# Fitting a minibinder to a phage baseplate plug protein

An exposed β-strand poses a particular chemical problem: its backbone offers hydrogen bonds only to a partner in the right register, while the side chains around it must also find suitable company. Here the target is a bacterial protein of the phage baseplate plug family, and the site mixes strands and loops bearing aromatic, aliphatic and charged groups.

Target sequence: MTISTKLPLFSEDIYRYSVVLAGQVRYLRFYYNQRASSWHVDIENEGHQTVIKGLALVADYPMMQDYSITGWDGYLYLFPKSNAHLINLKDSKFTIAEHYELYHVYVPERDLE

Starting binder, 84 residues: GEIVHAPQSVAGVFLESKDPSKKYAIAVMVGDDRLYKSFLTKEEYDRFMKDKEARKEFVRRAFGPYITEEEFEKIAALIEKMFQ

This is the structural model for those sequences.
């Protein structure tokens, strides 16, 4: 059984929030990187230690799935809504929330084979 | 296998905006779809950042009319974890 949790996106310049993912409190900080023309996220564990820093958001890709990060379960997935074809993700600084949804996805340990 | 969507409570603090009227904001999301946001003056934000009781008072004043007491407790707890 795969668990998917929707994570809010905003179009502010920079923001952060707390959320529970796979039973662990996480602090997510989002910002738009002008040089890379993309949104980035920093993730911290409950103790405010870095899980990952500067993860670029890309669509239709299981971000962090291939990383062996201690204390992190699952991956992030930026899902393009049906209207996402109307914009380029690199041009989405102010419109990302209208065209995309962000998810955290994981498989609970009891369901791993 | 099957994918199951788990509704989530999220509480956030906006750190920076170039628009002065939107520089300081607190947002909460309850489940997947009940999103509330309220802006703060610099004075309110400074108190919010420094004082646990000011944080609870703000959340209750700004979002209390729209959420249950159980939801308030979850949101207040998530916000406090950001300041530990």

The binder's first strand pairs with target Thr2 and Ser4, and its second with target Arg16 and Ser18. Each variant is made from the running best and compared with it. All structures and binding outcomes here are computational estimates, and none has been measured.

## I3A/E16Y/K37E/L78V

Binder Ile3 rests on target Thr2, Glu16 grazes target Asp13 and Ile14, Lys37 forms a salt bridge with target Glu12, and Leu78 meets target Ser18. What happens when all four change?

Predicted binding is much weaker, and no reliable pose emerges. Replacing Lys37 with an acid may turn attraction into repulsion, though any of the mutations could contribute.

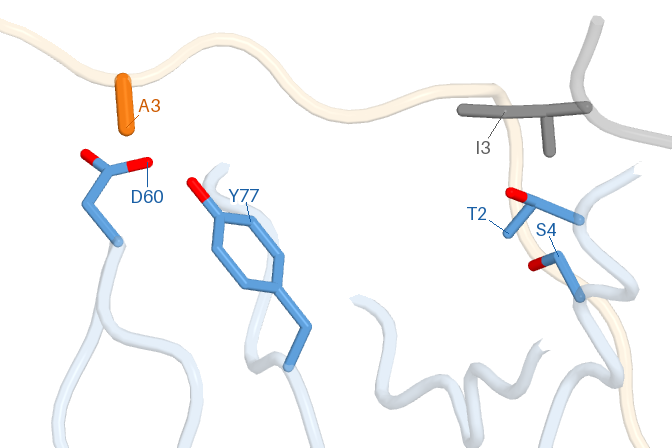
I3A laid onto the earlier pose near target Thr2 and Ser4, with the old side chain gray, the new one orange and target residues blue. Here and below, any dashes link polar atoms that lie close in one sampled model; the text goes by what most predictions agree on, which may be fewer bonds.

## I3F/A11R/E16D/L78R

Binder Ala11 pairs through its backbone with target Ser18. Can it take arginine while Ile3, Glu16 and Leu78 change too?

This variant comes out far behind in the prediction, without a credible pose. Two long, charged side chains near target Ser18 may be hard to accommodate.

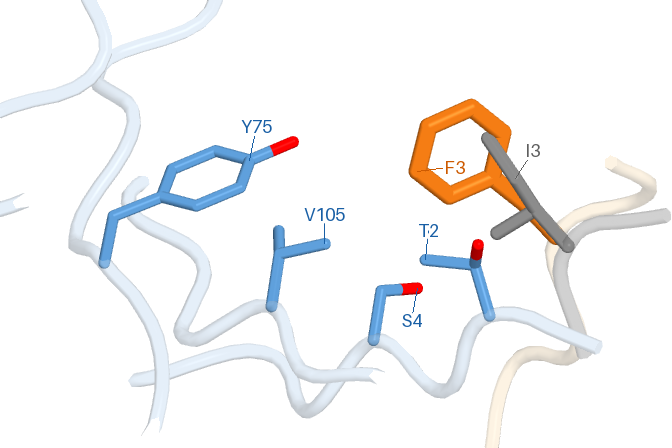
I3F with target Thr2, Ser4, Tyr75 and Val105.

## A11E

Does binder Ala11, in its pairing with target Ser18, tolerate an acid on its own?

Computed binding goes down sharply, and the binder cannot be placed with confidence. A carboxylate so close to the paired strands may lose water without finding a partner.

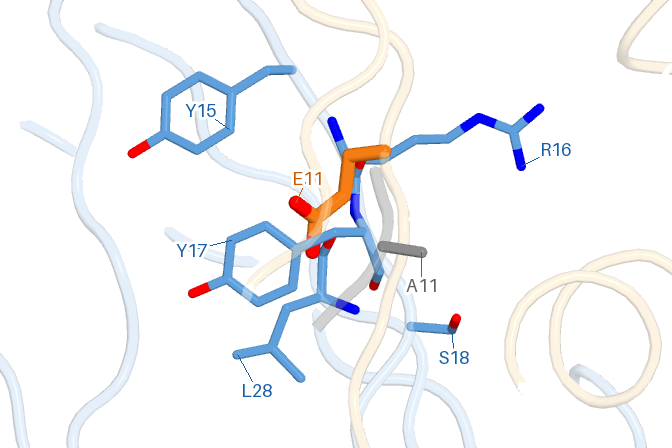
A11E laid onto the earlier pose, with target Tyr15, Arg16, Tyr17 and Ser18.

## M29F

Binder Met29, in the third strand, lies against target Pro8. How does a ring compare?

The mutation is predicted to improve binding and joins the running best. Phe29 touches target Lys6 as well as Pro8, and binder Val13 gains contact with target Tyr15. A flat aromatic face probably suits the proline ring and lysine's hydrocarbon stem.

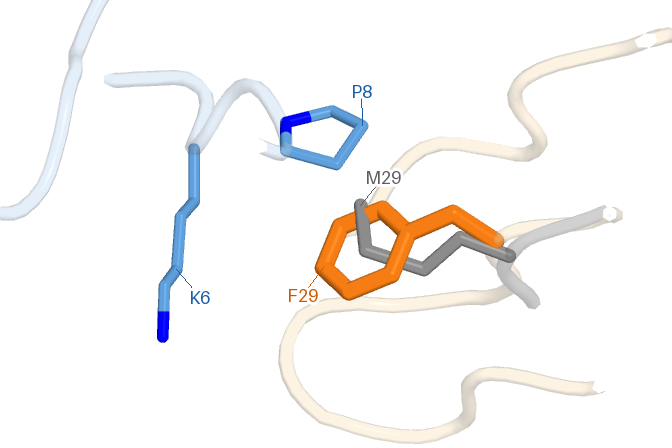
M29F with target Lys6 and Pro8.

## E2N/E16N/D32E/Q84Y

Binder Glu2 pairs with target Thr2, Asp32 meets target Lys6, Glu16 skims target Glu12 to Ile14, and Gln84 brushes target His48. How much do these loop positions matter?

Predicted binding is far weaker. With no trustworthy pose, the contacts cannot say why.

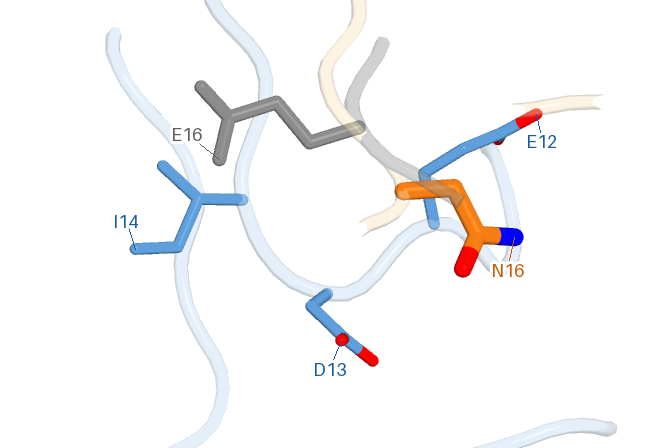
E16N with target Glu12, Asp13 and Ile14.

## V10M/V13F

Binder Val10 sits against target Pro8, Tyr17 and Val19, and Val13 against target Phe10, Tyr15 and Tyr17. Is there room for larger side chains?

The pair is predicted to impair binding severely. Met10 keeps the same neighbors, but Phe13 leaves the aromatic cluster for target Arg16. Crowding is plausible, as is the loss of two strand-favoring valines.

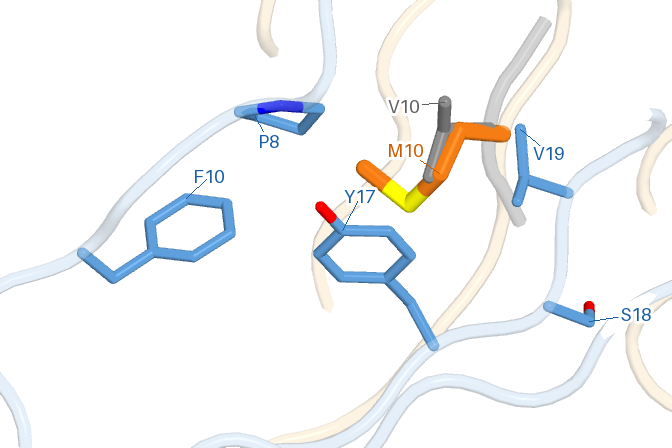
V10M with target Pro8, Phe10, Tyr17, Ser18 and Val19.

## Q8N

Binder Gln8 touches target Thr5 and hydrogen-bonds to the backbone of target Val20. What does shortening it by one carbon do?

Computed binding falls steeply. Asn8 hardly reaches target Thr5, the Val20 bond disappears, and binder Ala11 loses its pairing with target Ser18. The amide apparently needs glutamine's reach.

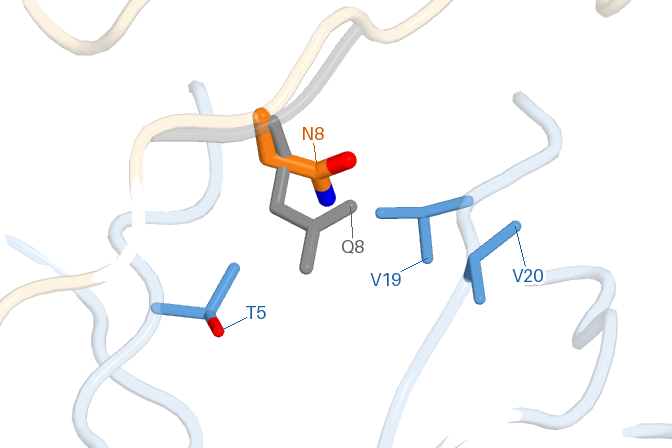
Q8N with target Thr5, Val19 and Val20.

## S9I

Binder Ser9 has only a glancing contact with target Val19. Would a hydrophobic side chain add anything?

It comes out behind in the prediction. Ile9 merely brushes target Ser18, Val19 and Val20, so it buries little, but the contacts do not explain the loss.

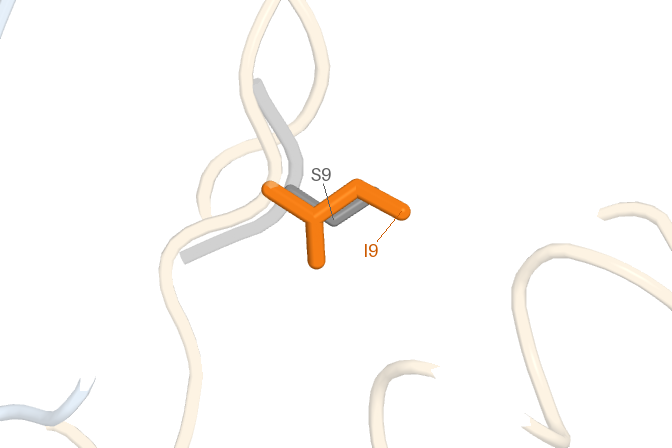
S9I, with no target residue close enough to draw.

## S17V/L35R

Binder Ser17 lies just within reach of target Glu12, and Leu35 leans on target Phe10. What follows if they become valine and arginine?

The variant is predicted to weaken binding greatly and has no dependable pose. Charge in place of a hydrophobic contact is a likely cost, although Val17 may share the blame.

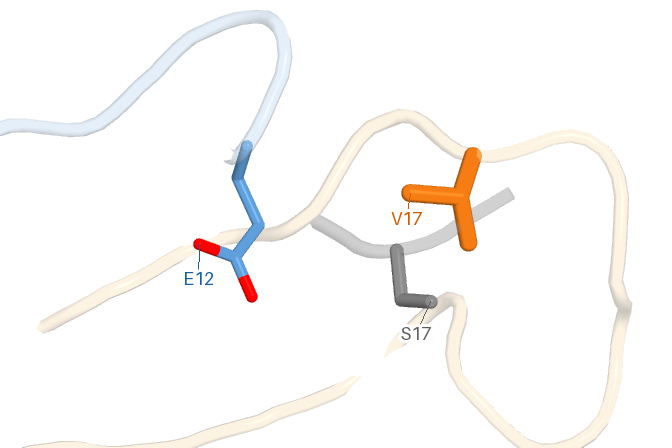
S17V laid onto the earlier pose, with target Glu12.

## F29M/K37E

Binder Phe29 covers target Lys6 and Pro8, while Lys37 bridges to target Glu12. What if methionine returns alongside a charge reversal?

Predicted binding is much weaker. Met29 retains only target Pro8, and Glu37 loses the salt bridge. Methionine has already ranked below phenylalanine, and an acid near target Glu12 probably adds to the cost.

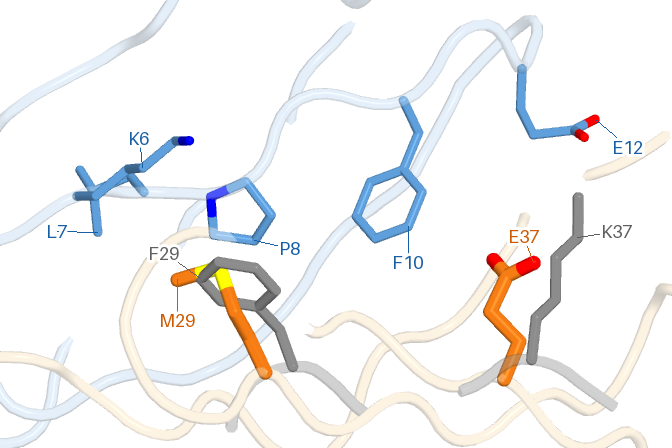
F29M/K37E with target Lys6, Leu7, Pro8, Phe10 and Glu12.

## E2N/H5K/S17Q/A25F

Binder Glu2 pairs with target Thr2, His5 contacts target Ser4 to Lys6, Ser17 grazes target Glu12, and Ala25 has no lasting partner. Where does this combination land?

It comes out ahead in the prediction, and all four mutations carry forward. Asn2 keeps the pairing, Lys5 and Gln17 make only faint contact, and Phe25 reaches target Phe10 and Glu12. Binder Glu16 and Lys22 gain salt bridges to target Arg29 and Asp13, respectively, while Gln8 loses its bond to target Val20. The new ring is an appealing explanation, but its effect is not isolated.

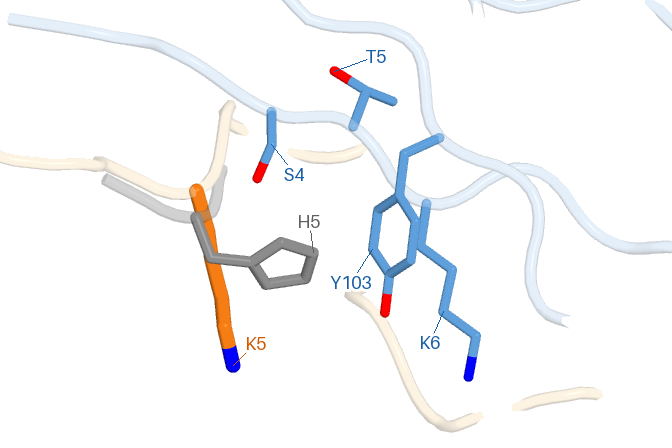
H5K with target Ser4, Thr5, Lys6 and Tyr103.

## A6N/F25R/K37R/K81L

Binder Ala6 pairs with target Ser4, Phe25 and Lys37 both contact target Phe10 and Glu12, and Lys81 bridges to target Glu46. Can these replacements do the same work?

Computed binding goes down a long way. Asn6 adds a hydrogen bond to target Thr5, but both arginines make only marginal contact, and the salt bridges from positions 37 and 81 vanish. Uncovering target Phe10 may be part of the cost.

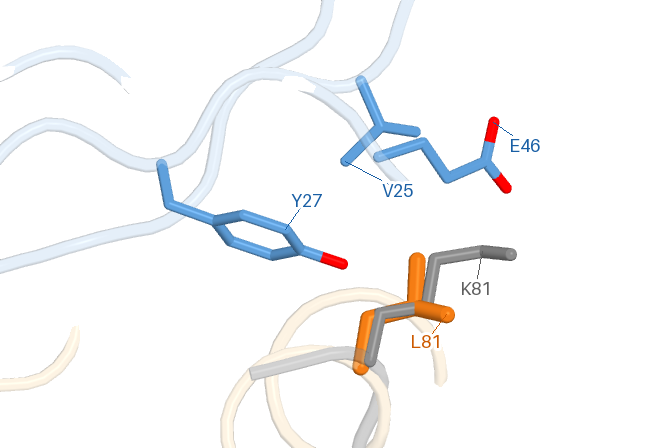
K81L with target Val25, Tyr27 and Glu46.

## A6M/E16S/F29L/L35M

Besides Ala6 on target Ser4, this variant alters binder Glu16, which bridges to target Arg16 and Arg29, Phe29 on target Lys6 and Pro8, and Leu35 on target Phe10. How does it fare?

It lands far behind in the prediction. Met6 adds target Ile3 and Met35 keeps target Phe10, but Ser16 trades the salt bridges for a hydrogen bond to target Glu12, and Leu29 loses target Lys6. Those losses probably outweigh the additions.

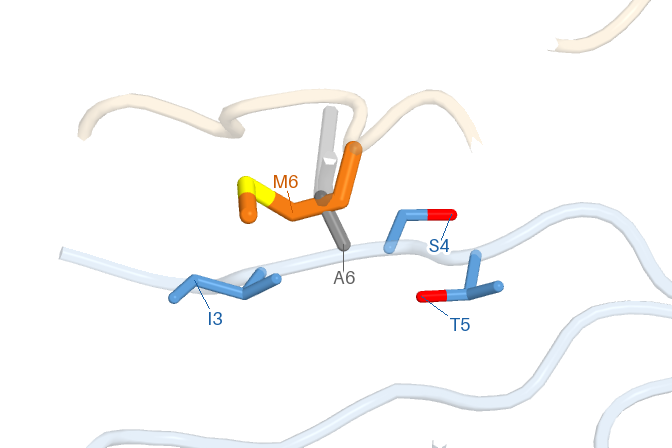
A6M with target Ile3, Ser4 and Thr5.

## K5N/F14Y/Q17V/L78E

Binder Lys5 and Gln17 scarcely meet the target, whereas Phe14 lies on target Arg16 and Leu78 on target Ser18 and Val25. Does the interface accept these four mutations?

They are predicted to impair binding heavily, leaving no convincing pose. Glu78 would put charge against a hydrophobic valine, which is one possible cause.

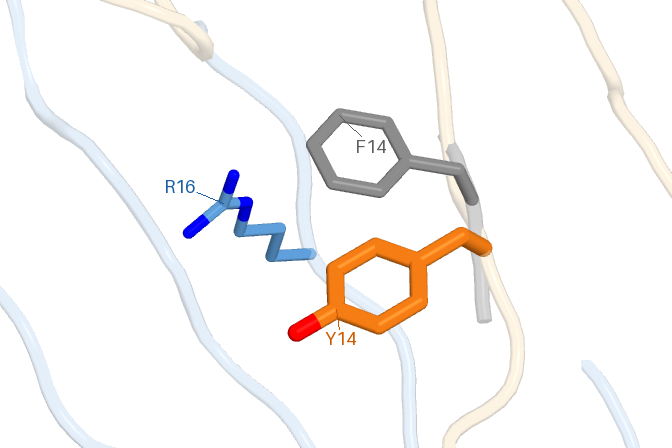
F14Y with target Arg16.

## V10A/A11I

Binder Val10 now only skims target Ser18, while Ala11 touches target Tyr17 and Ser18. What happens when the bulk moves one position along?

Predicted binding is much stronger, and both mutations enter the running best. The pose shifts: Ala10 nestles against target Pro8 and Tyr17, Ile11 pairs with target Ser18, and Gln8 hydrogen-bonds to target Thr5, although Val13 leaves the aromatic cluster. A small residue beside a β-branched one may let the strands settle better, but neither mutation is tested alone.

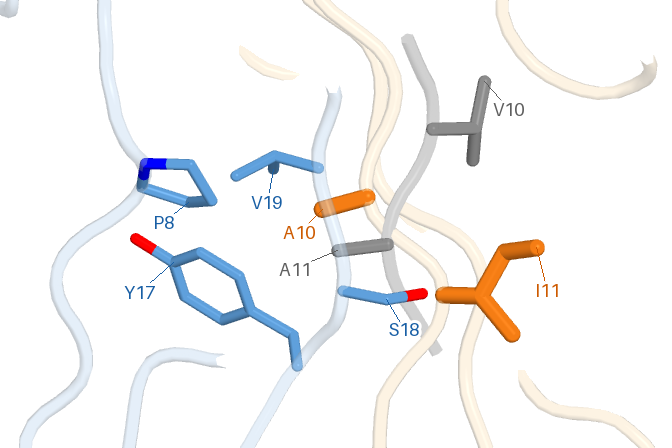
V10A/A11I with target Pro8, Tyr17, Ser18 and Val19.

## F29Y

Binder Phe29 now spans target Lys6, Leu7 and Pro8. Does an added hydroxyl matter?

Computed binding is essentially unchanged, so phenylalanine stays. Tyr29 keeps target Lys6 and Pro8, suggesting that the ring is what counts.

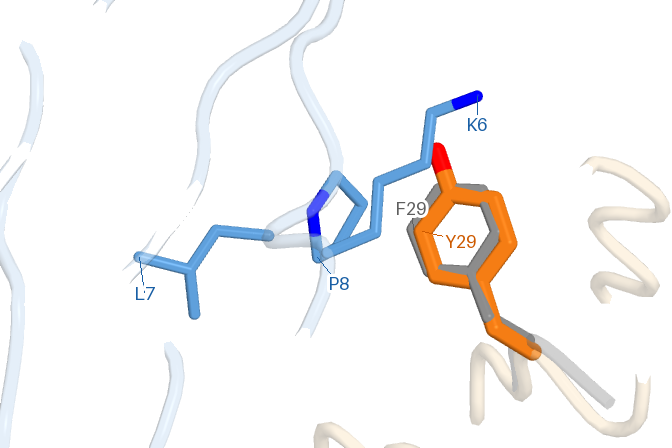
F29Y with target Lys6, Leu7 and Pro8.

## I11Y/K81R

Binder Ile11 pairs with target Ser18, and Lys81 rests on target Val20. What do tyrosine and arginine bring?

The pair is predicted to weaken binding greatly. The pose moves, with Tyr11 touching target Pro8, Phe10, Tyr17 and Ser18, and Arg81 bridging to target Glu46. However, Gln8 loses target Thr5, Lys6 and Val19, so the new contacts may come at the expense of a better alignment.

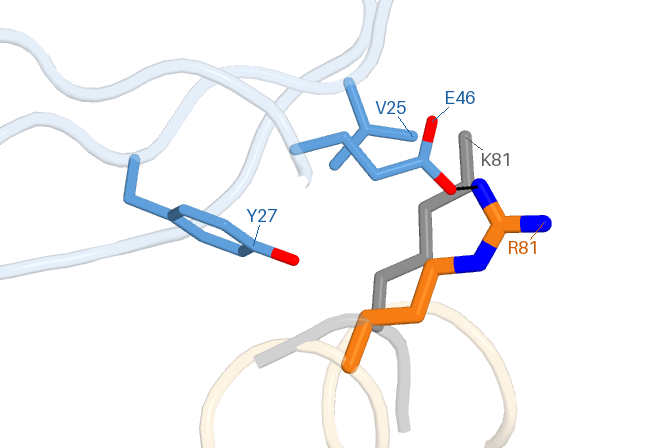
K81R with target Val25, Tyr27 and Glu46, the old binder laid onto the new pose.

## V4S/L15N/F25W/F29L

Binder Val4 pairs with target Thr2 and Ser4, Leu15 contacts target Ile14 to Arg16 and Arg29, Phe25 meets target Phe10 and Tyr17, and Phe29 covers target Lys6 to Pro8. What is the net effect of replacing them?

Computed binding goes down, and the pose shifts. Ser4 keeps its pairing and Trp25 still reaches target Phe10, but Asn15 nearly lets go and Leu29 holds only target Pro8. Reduced hydrophobic contact is a likely reason.

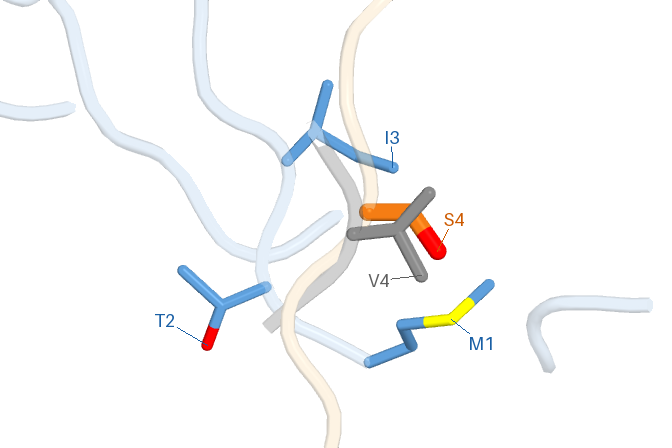
V4S with target Met1, Thr2 and Ile3.

## What the predictions favor

The best design carries E2N/H5K/V10A/A11I/S17Q/A25F/M29F and comes out far ahead of the start in the prediction, with a confidently modelled interface.

Final binder: GNIVKAPQSAIGVFLEQKDPSKKYFIAVFVGDDRLYKSFLTKEEYDRFMKDKEARKEFVRRAFGPYITEEEFEKIAALIEKMFQ

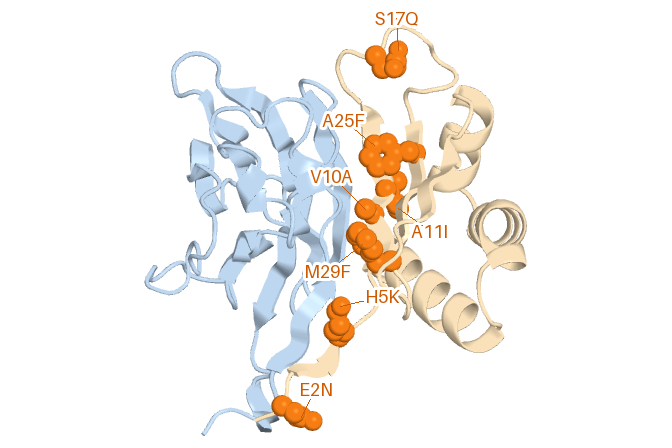
The final complex, with the target pale blue, the binder pale orange and side chains that differ from the start as orange spheres.

The predictions favor backbone pairing along two stretches: binder positions 2, 4 and 6 with target Thr2 and Ser4, and positions 11, 13 and 15 with target Ser18, Arg16 and Ile14. Around this they favor glutamine's length at binder position 8 and, as a pair, small Ala10 with branched Ile11.

Binder position 29 does best with an aromatic ring over target Lys6 and Pro8. In the final model, binder Phe14, Phe25, Leu35 and Lys37 surround target Phe10, while Leu78, Lys81 and Met82 cover the area around target Val19 and Val20, though their individual contributions are untested.

The clearest things to avoid are glutamate at binder position 11, asparagine at 8 and isoleucine at 9. Evidence from combined mutations also argues against enlarging positions 10 and 13 together, an acid at 37, and charge at 25, 35 or 78.